Interviewer: The target is a DUF309 domain-containing protein: MAPLGMSDDELWRAALRHHNACDYHEAHELFEDLWLELGNRADKDIVQALAQADALAVHLETGNLRAAQRLMRQLPQLAAALPDAWRGAELRPLREWVGTVGATIPPQGDVPPAERRPPPSIGERSG

The starting nanobody, numbered sequentially like the target, is: QVQLQESGGGLVQPGGSLRLSCTASESILDIKSMGWYRQISGKERELVARIARLMDSADYSDSVKGRFTITRDNTKNTVYLQMNSLKRGDTAVYYCNARIFRGGRNQEIWGQGTQVTVSS

Structure prediction before any mutation:
């Protein structure tokens, strides 16, 4: 029997679950899968921001500061454009985290070692 | 169906250089990652280098860091492995690998392999 593929909604929920479990590499992979499946430019930009925020978390965790620096060429603009909520999830805290952490990563030159907060959880939008 | 074609293997003396190429039958903009694995005789296939699209980074095994460089050329649908300062221990069959995600499924595609022999 052929294995079943994951739907966009299944990818979204799995990516959030891994992100919220601090499994940032796995979350990145799932957000990238979703990014490849989506056709709408605005939706792709949202998911790219999420995938690259998790990639930033991985690079900071593993000390790949040059890769973190390269992400800063696109990620701040993508994150700044994030809506407050999308597909039932609150994205404002992640937008704020990218802005705060990004300010500690100069666009050129060496990236100083520093203690940096990991990204926040992505919670449901509900009262 | 994505197909991968490797080239550039051969015989080289220790300290020499080779450049491997892997050309994909489809645009590599649609591929999650591409990379190189090798199989040294009597050992299991191991990662050599991988370049990932949205990670914007390249990963290398410790044994090749500083000597090997992976790059991609989107206009030619090709990734390259530049191998410098080759050692006898680099002798292996080198396989191109691509990871794609389509129809909700991860797929791995492998090339046929190209022999690299480092010998005097």
């Amino acid at each position: 029997m052929a294995p079943l593929g994951m739907s966009d909604d299944e990818l979204w929920r799995a990516a959030l679950r891994h992100h919220n479990a601090c499994d940032y590499h796995e979350a990145h992979e799932l957000f990238e899968d979703l990014w490849l499946e989506l056709g709408n430019r605005a939706d792709k930009d949202i998911v790219q921001a999420l995938a690259q925020a998790d990639a930033l978390a991985v690079h900071l965790e593993t000390g790949n500061l040059r890769a973190a620096q390269r992400l800063m060429r696109q990620l701040p603009q993508l994150a700044a454009a994030l809506p407050d909520a999308w597909r039932g999830a609150e994205l404002r805290p992640l937008r704020e985290w990218v802005g705060t952490v990004g300010a500690t990563i100069p666009p050129q030159g060496d990236v100083p070692p520093a203690e940096r907060r990991p990204p926040p959880s992505i919670g449901e939008r509900s009262g | 169906q994505v197909q991968l074609q490797e080239s550039g293997g051969g015989l080289v003396q220790p300290g020499g250089s080779l450049r491997l190429s892997c050309t994909a039958s489809e645009s590599i903009l649609d591929i999650k990652s591409m990379g190189w694995y090798r199989q040294i005789s009597g050992k299991e296939r191991e990662l050599v280098a991988r370049i990932a699209r949205l990670m914007d980074s390249a990963d290398y095994s410790d044994s090749v860091k500083g000597r090997f460089t992976i790059t991609r050329d989107n206009t030619k649908n090709t990734v390259y492995l530049q191998m410098n300062s080759l050692k006898r221990g680099d002798t292996a069959v080198y396989y191109c690998n691509a990871r794609i995600f389509r129809g909700g499924r991860n797929q791995e595609i492998w090339g046929q392999g190209t022999q690299v022999t480092v010998s005097s």

Designer: All structures and binding changes here are computed predictions rather than measurements.

Interviewer: How does binder substitution I31F compare with the starting design in affinity?

Designer: It is predicted to fall short. I31, in CDR1, has no lasting contact with the target, yet with phenylalanine the binder cannot be placed reliably. The contacts don't explain this, though the larger ring may disturb the loop.

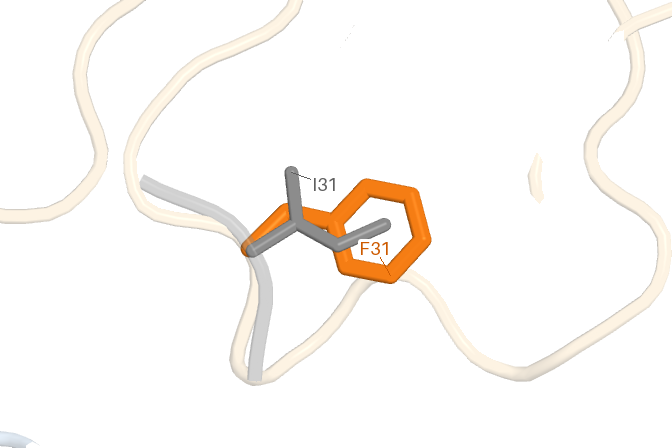
Binder substitution I31F, with the old side chain gray and the new one orange; target residues, blue in other close-ups, are too distant to be drawn. In every panel, a dashed line is a polar contact in that particular model; the text follows the consensus of the predictions, so the two can differ.

Interviewer: Does R102L gain or lose affinity relative to the incumbent, the best design so far?

Designer: Neither, by the prediction. Arginine and leucine both just graze target E37 from CDR3, so the positive charge seems to contribute little. R102 stays.

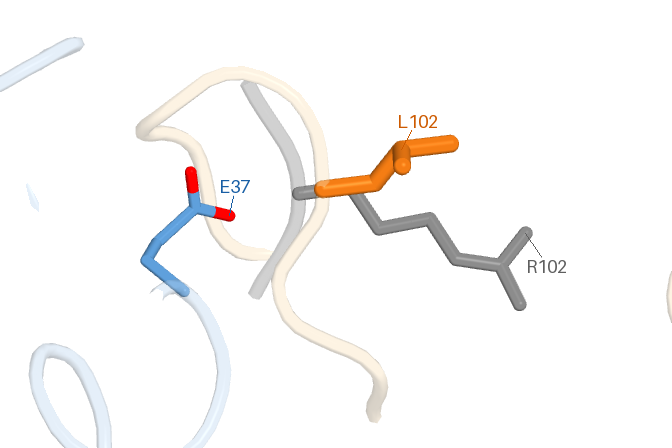
Binder substitution R102L beside target E37.

Interviewer: If the binder carries I28N, does it bind more strongly?

Designer: No, binding is expected to weaken. I28 has no stable partner on the target, and the asparagine variant's placement is uncertain. The hydrophobic side chain may support CDR1 from within, but the contacts offer no explanation.

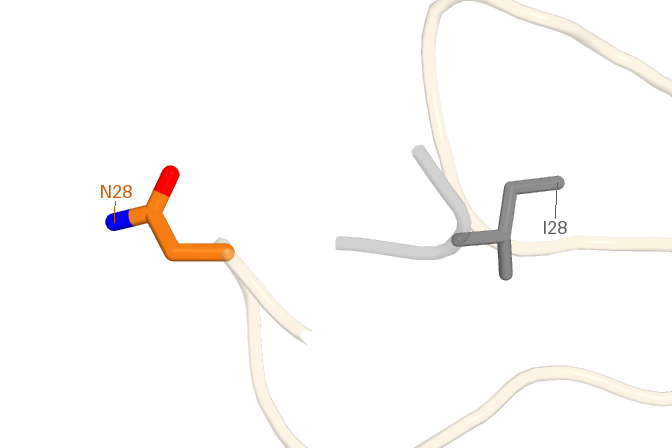
Binder substitution I28N overlaid on the earlier design's pose, with no target residue near enough to draw.

Interviewer: How does M55F compare with the incumbent?

Designer: Its predicted affinity is lower. M55, in CDR2, nestles against target H25, H28, A55 and H59, with a backbone hydrogen bond to H59. Phenylalanine leaves no dependable binding arrangement, perhaps because a rigid ring cannot follow a recess that flexible methionine fits.

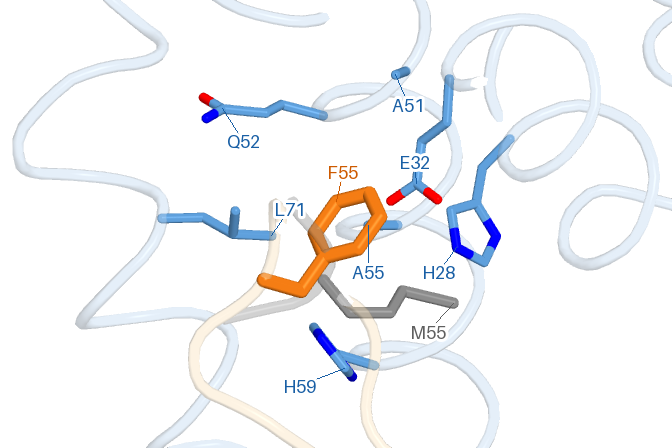
Binder substitution M55F among target H28, E32, A51, Q52, A55, H59 and L71.

Interviewer: Does R53N lose affinity or gain it?

Designer: It gains a great deal of predicted affinity and becomes the incumbent. In CDR2, R53 lies against target W35, whereas asparagine only brushes target E32 and W35. Less contact doesn't itself explain the gain; possibly the long arginine crowds this spot or is costly to pull out of water.

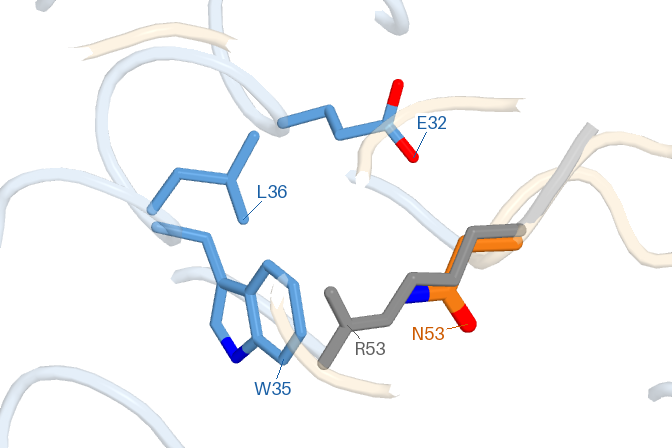
Binder substitution R53N with target E32, W35 and L36.

Interviewer: With N53 in place, would L54R strengthen binding?

Designer: No, modelled binding weakens sharply. Binder L54 rests against target E32, W35 and Q48, and its backbone hydrogen-bonds to E32 and Q52. With arginine, no convincing complex emerges, suggesting that this snug site takes a long, charged side chain poorly.

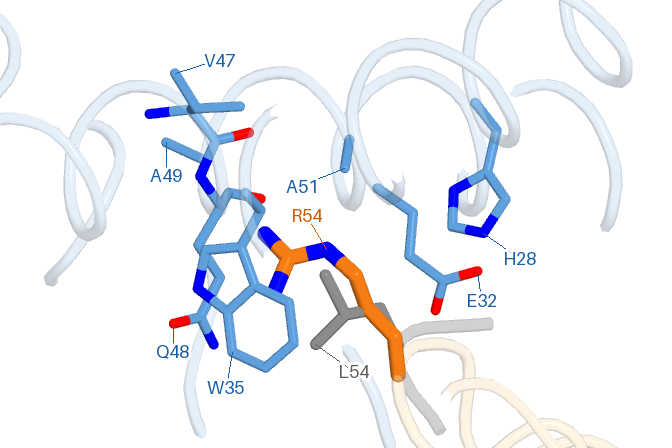
Binder substitution L54R overlaid on the earlier pose, with target residues including E32, W35 and Q48.

Interviewer: How does E108D measure up to the incumbent?

Designer: It matches it closely in predicted affinity. Neither acid at this CDR3 position engages the target consistently, so shortening the side chain has little to alter. E108 is kept.

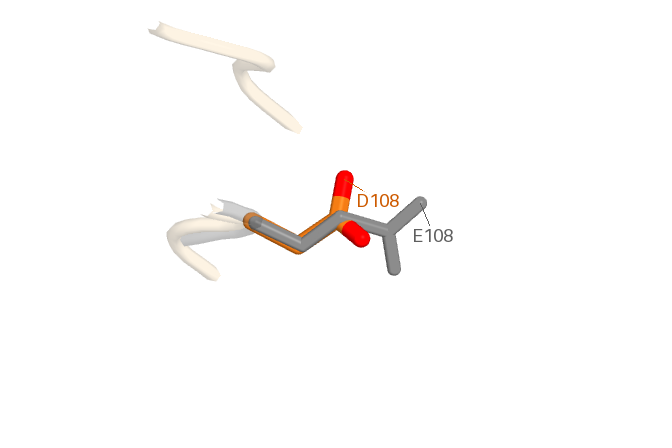
Binder substitution E108D, with no target residue close enough to draw.

Interviewer: Is K32R a gain or a loss?

Designer: A large loss in predicted affinity. K32, in CDR1, forms salt bridges with target E29 and D33 and leans on E32 and L36 along the same helix. Arginine keeps the charge, but the binder's position becomes uncertain. Its broad, flat tip may not fit where lysine's small amine does.

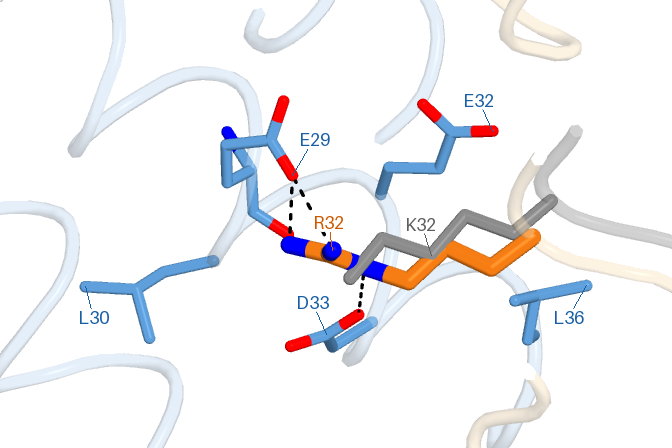
Binder substitution K32R facing target E29, L30, E32, D33 and L36.

Interviewer: Would G104N make binding stronger?

Designer: No, it is predicted to make it far weaker. G104, in CDR3, hydrogen-bonds backbone to backbone with target M6, and its backbone also bonds to target E37. The asparagine candidate has no reliable placement. Such a close approach plausibly needs glycine's small size or backbone freedom.

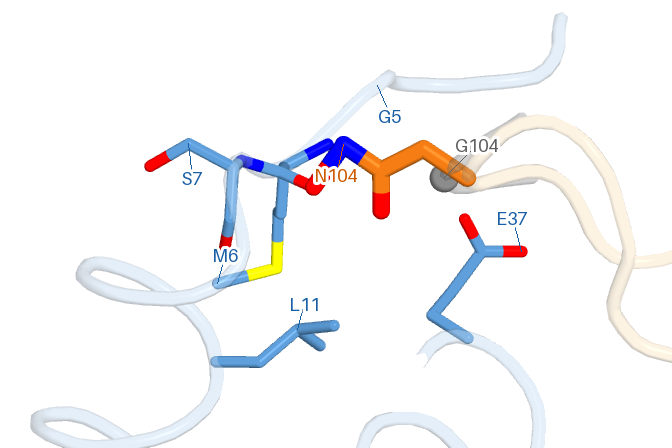
Binder substitution G104N near target G5, M6, S7, L11 and E37.

Interviewer: How does M55Q fare against the incumbent?

Designer: It falls far short in computed affinity. The incumbent's methionine sits against target H28, A55 and H59, while glutamine leaves the complex unresolved. Glutamine has similar reach but a polar tip, so, taken with M55F, this suggests the site favors both hydrophobicity and a slender shape.

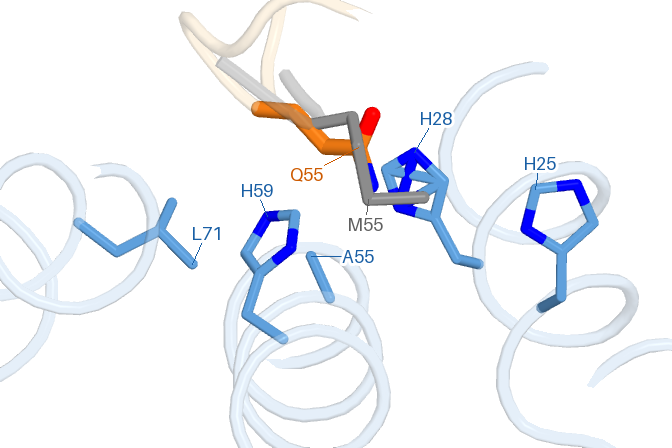
Binder substitution M55Q with target H25, H28, A55, H59 and L71.

Interviewer: Does F101P gain or lose affinity?

Designer: It loses heavily in the prediction. The F101 ring in CDR3 presses against target L11, D33 and E37, and with proline no trustworthy arrangement appears. Proline both removes that broad surface and constrains the backbone, and either could be responsible.

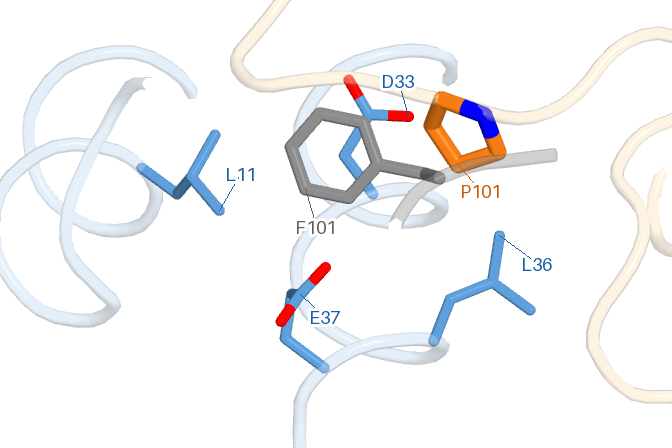
Binder substitution F101P beside target L11, D33, L36 and E37.

Interviewer: If the binder carries N106D, does binding get stronger?

Designer: Yes, predicted binding strengthens, and D106 joins N53 in the incumbent. The asparagine in CDR3 only skims target D33, and aspartate puts a negative charge near that same acid. This would ordinarily be repulsive, so the contacts don't account for the improvement.

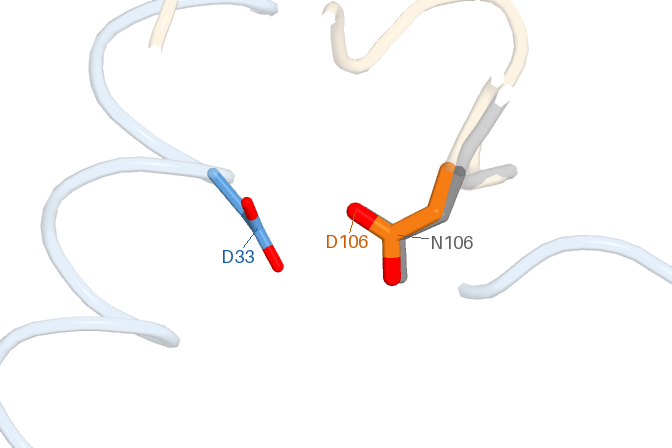
Binder substitution N106D next to target D33.

Interviewer: How does L54M compare with this incumbent?

Designer: It falls short in modelled affinity. Methionine still meets target E32, W35 and Q48 and keeps the backbone hydrogen bond to Q52, but the one to E32 disappears. Binder M55 picks up contact with target V58, apparently without compensating. Leucine's branched shape may seat the loop better.

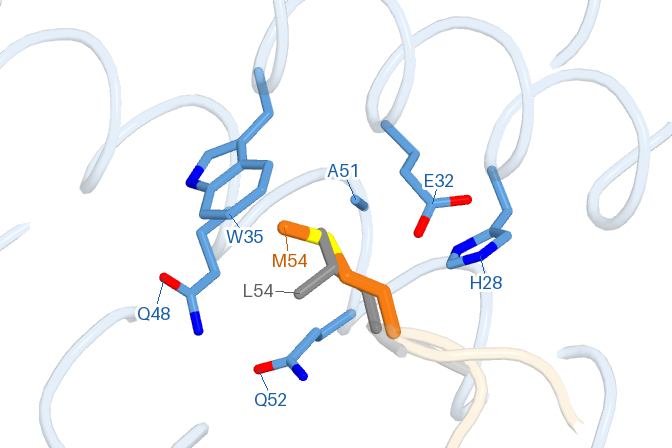
Binder substitution L54M among target H28, E32, W35, Q48, A51 and Q52.

Interviewer: Does K32N raise or lower affinity?

Designer: It lowers predicted affinity greatly. Asparagine lacks the charge and reach behind lysine's salt bridges to target E29 and D33, and this candidate cannot be positioned with confidence. Together with K32R, that points to a need for both charge and shape.

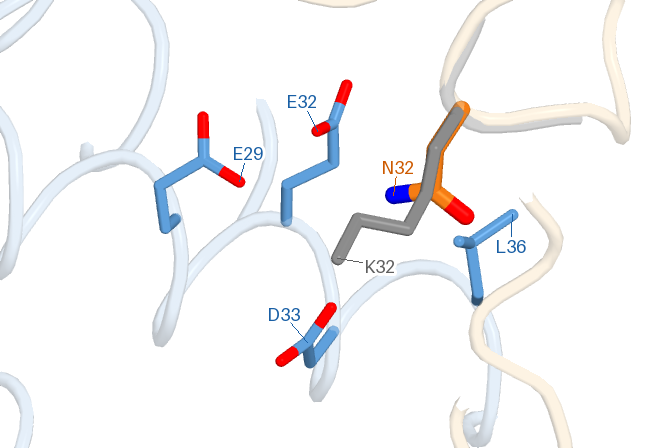
Binder substitution K32N overlaid on the earlier pose, with target E29, E32, D33 and L36.

Interviewer: Would D56E+A58T+D106R strengthen binding?

Designer: Yes, binding is predicted to strengthen, and all three are carried forward. In CDR2, E56 keeps aspartate's backbone hydrogen bond and packing with target R70, loses the salt bridge to it, and reaches target L71. Binder T58 grazes R70, where alanine has no regular contact. In CDR3, R106 replaces the like-charge pairing with salt bridges to target E26 and D33, and also lies against D33. Meanwhile, binder G103 and G104 lose their backbone hydrogen bonds to target E37. Arginine looks well suited to that acidic patch, but the substitutions arrive together, so none can take the credit alone.

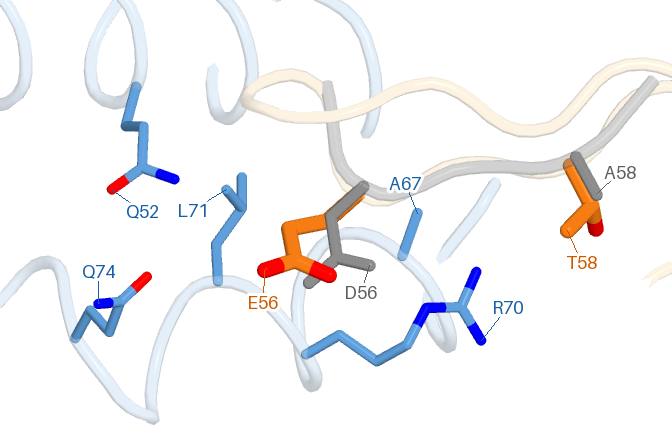
Binder substitutions D56E+A58T with target Q52, A67, R70, L71 and Q74.

Interviewer: How does E56F+T58V+R106D compare with the incumbent?

Designer: It is predicted to bind less well. Binder F56 retains glutamate's contacts with target R70 and L71 and adds Q74, while V58 touches R70 as lightly as threonine does. Binder D106 gives up the salt bridges and again sits near target D33, although G103 regains its bond to target E37. The lost salt bridges are a plausible cause, but this candidate cannot separate them from the CDR2 changes.

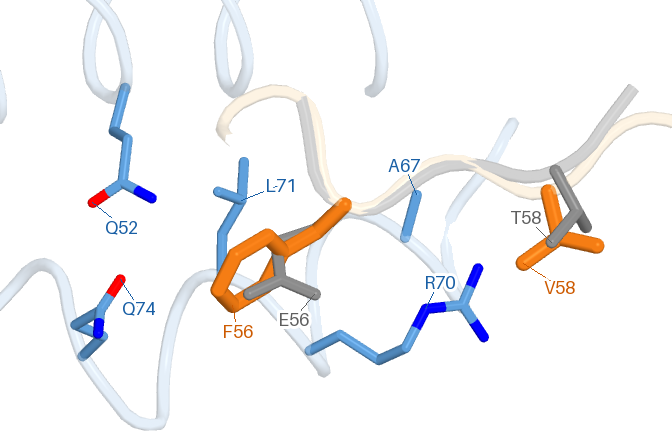
Binder substitutions E56F+T58V with target Q52, A67, R70, L71 and Q74.

Interviewer: On the incumbent carrying E56, T58 and R106, does L54M gain or lose affinity?

Designer: It loses predicted affinity, this time by a wide margin. Methionine keeps leucine's packing with target E32, W35 and Q48 and adds A51, but the backbone hydrogen bonds to E32 and Q52 are gone. Next door, binder M55 loses its packing with target H28 and A55 and its bond to H59. Binder K32 gains a hydrogen bond to the backbone of target E29, and binder N53 settles against target W35, seemingly too little in return. A conservative swap thus appears able to unseat its neighbor, at a cost that depends on the surrounding sequence.

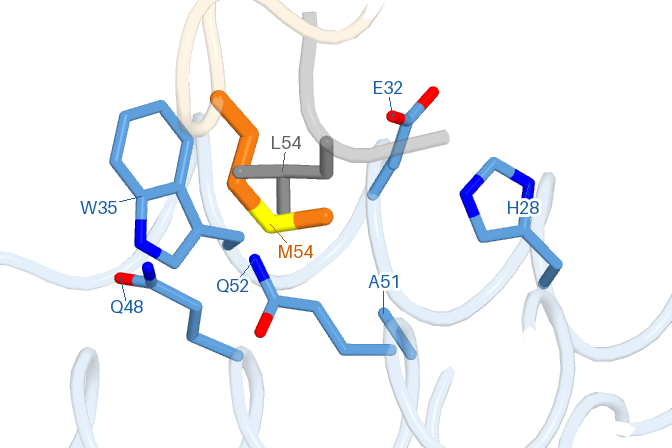
Binder substitution L54M with target H28, E32, W35, Q48, A51 and Q52.

Interviewer: Which design is best overall?

Designer: The one carrying R53N+D56E+A58T+N106R relative to the start. It is predicted to bind far better than the starting nanobody, and its interface is modelled with confidence. Its sequence is: QVQLQESGGGLVQPGGSLRLSCTASESILDIKSMGWYRQISGKERELVARIANLMESTDYSDSVKGRFTITRDNTKNTVYLQMNSLKRGDTAVYYCNARIFRGGRRQEIWGQGTQVTVSS

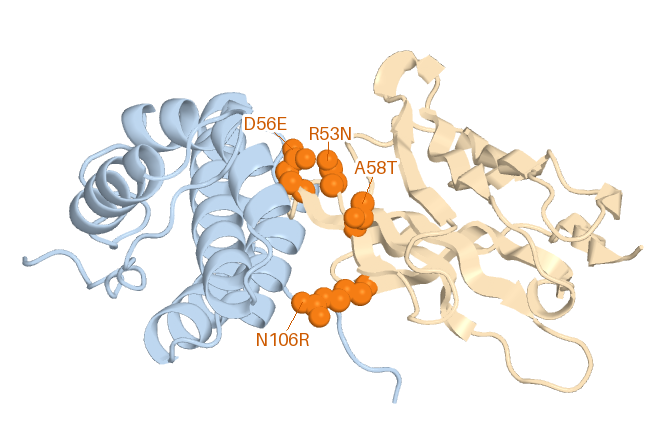
The whole final complex, with the target pale blue, the binder pale orange and the side chains of R53N+D56E+A58T+N106R as orange spheres.

Interviewer: What does this target want from a binder?

Designer: The predictions favor well-placed positive charges along the target's acidic helix: lysine at binder position 32 for target E29 and D33, and probably arginine at 106 for target E26 and D33. That arginine is only assessed in combination, and aspartate there also beats asparagine, so charge matching is not the whole story.

In CDR2, they favor leucine at 54 against target E32, W35 and Q48, and methionine at 55 against target H28, A55 and H59, each with its backbone hydrogen bonding intact. Beside them, a small asparagine at 53 does far better than arginine. Binder E56 and T58 belong to the favored combination near target R70, though their separate worth is unknown. In CDR3, the preference is for phenylalanine at 101 against target L11, D33 and E37, and glycine at 104 for backbone pairing with target M6.

The predictions argue against arginine or asparagine at binder position 32, arginine or methionine at 54, an aromatic ring or polar amide at 55, proline at 101 and asparagine at 104. Binder positions 102 and 108 tolerate the substitutions tried, but I28 and I31 are best kept, even though neither steadily touches the target.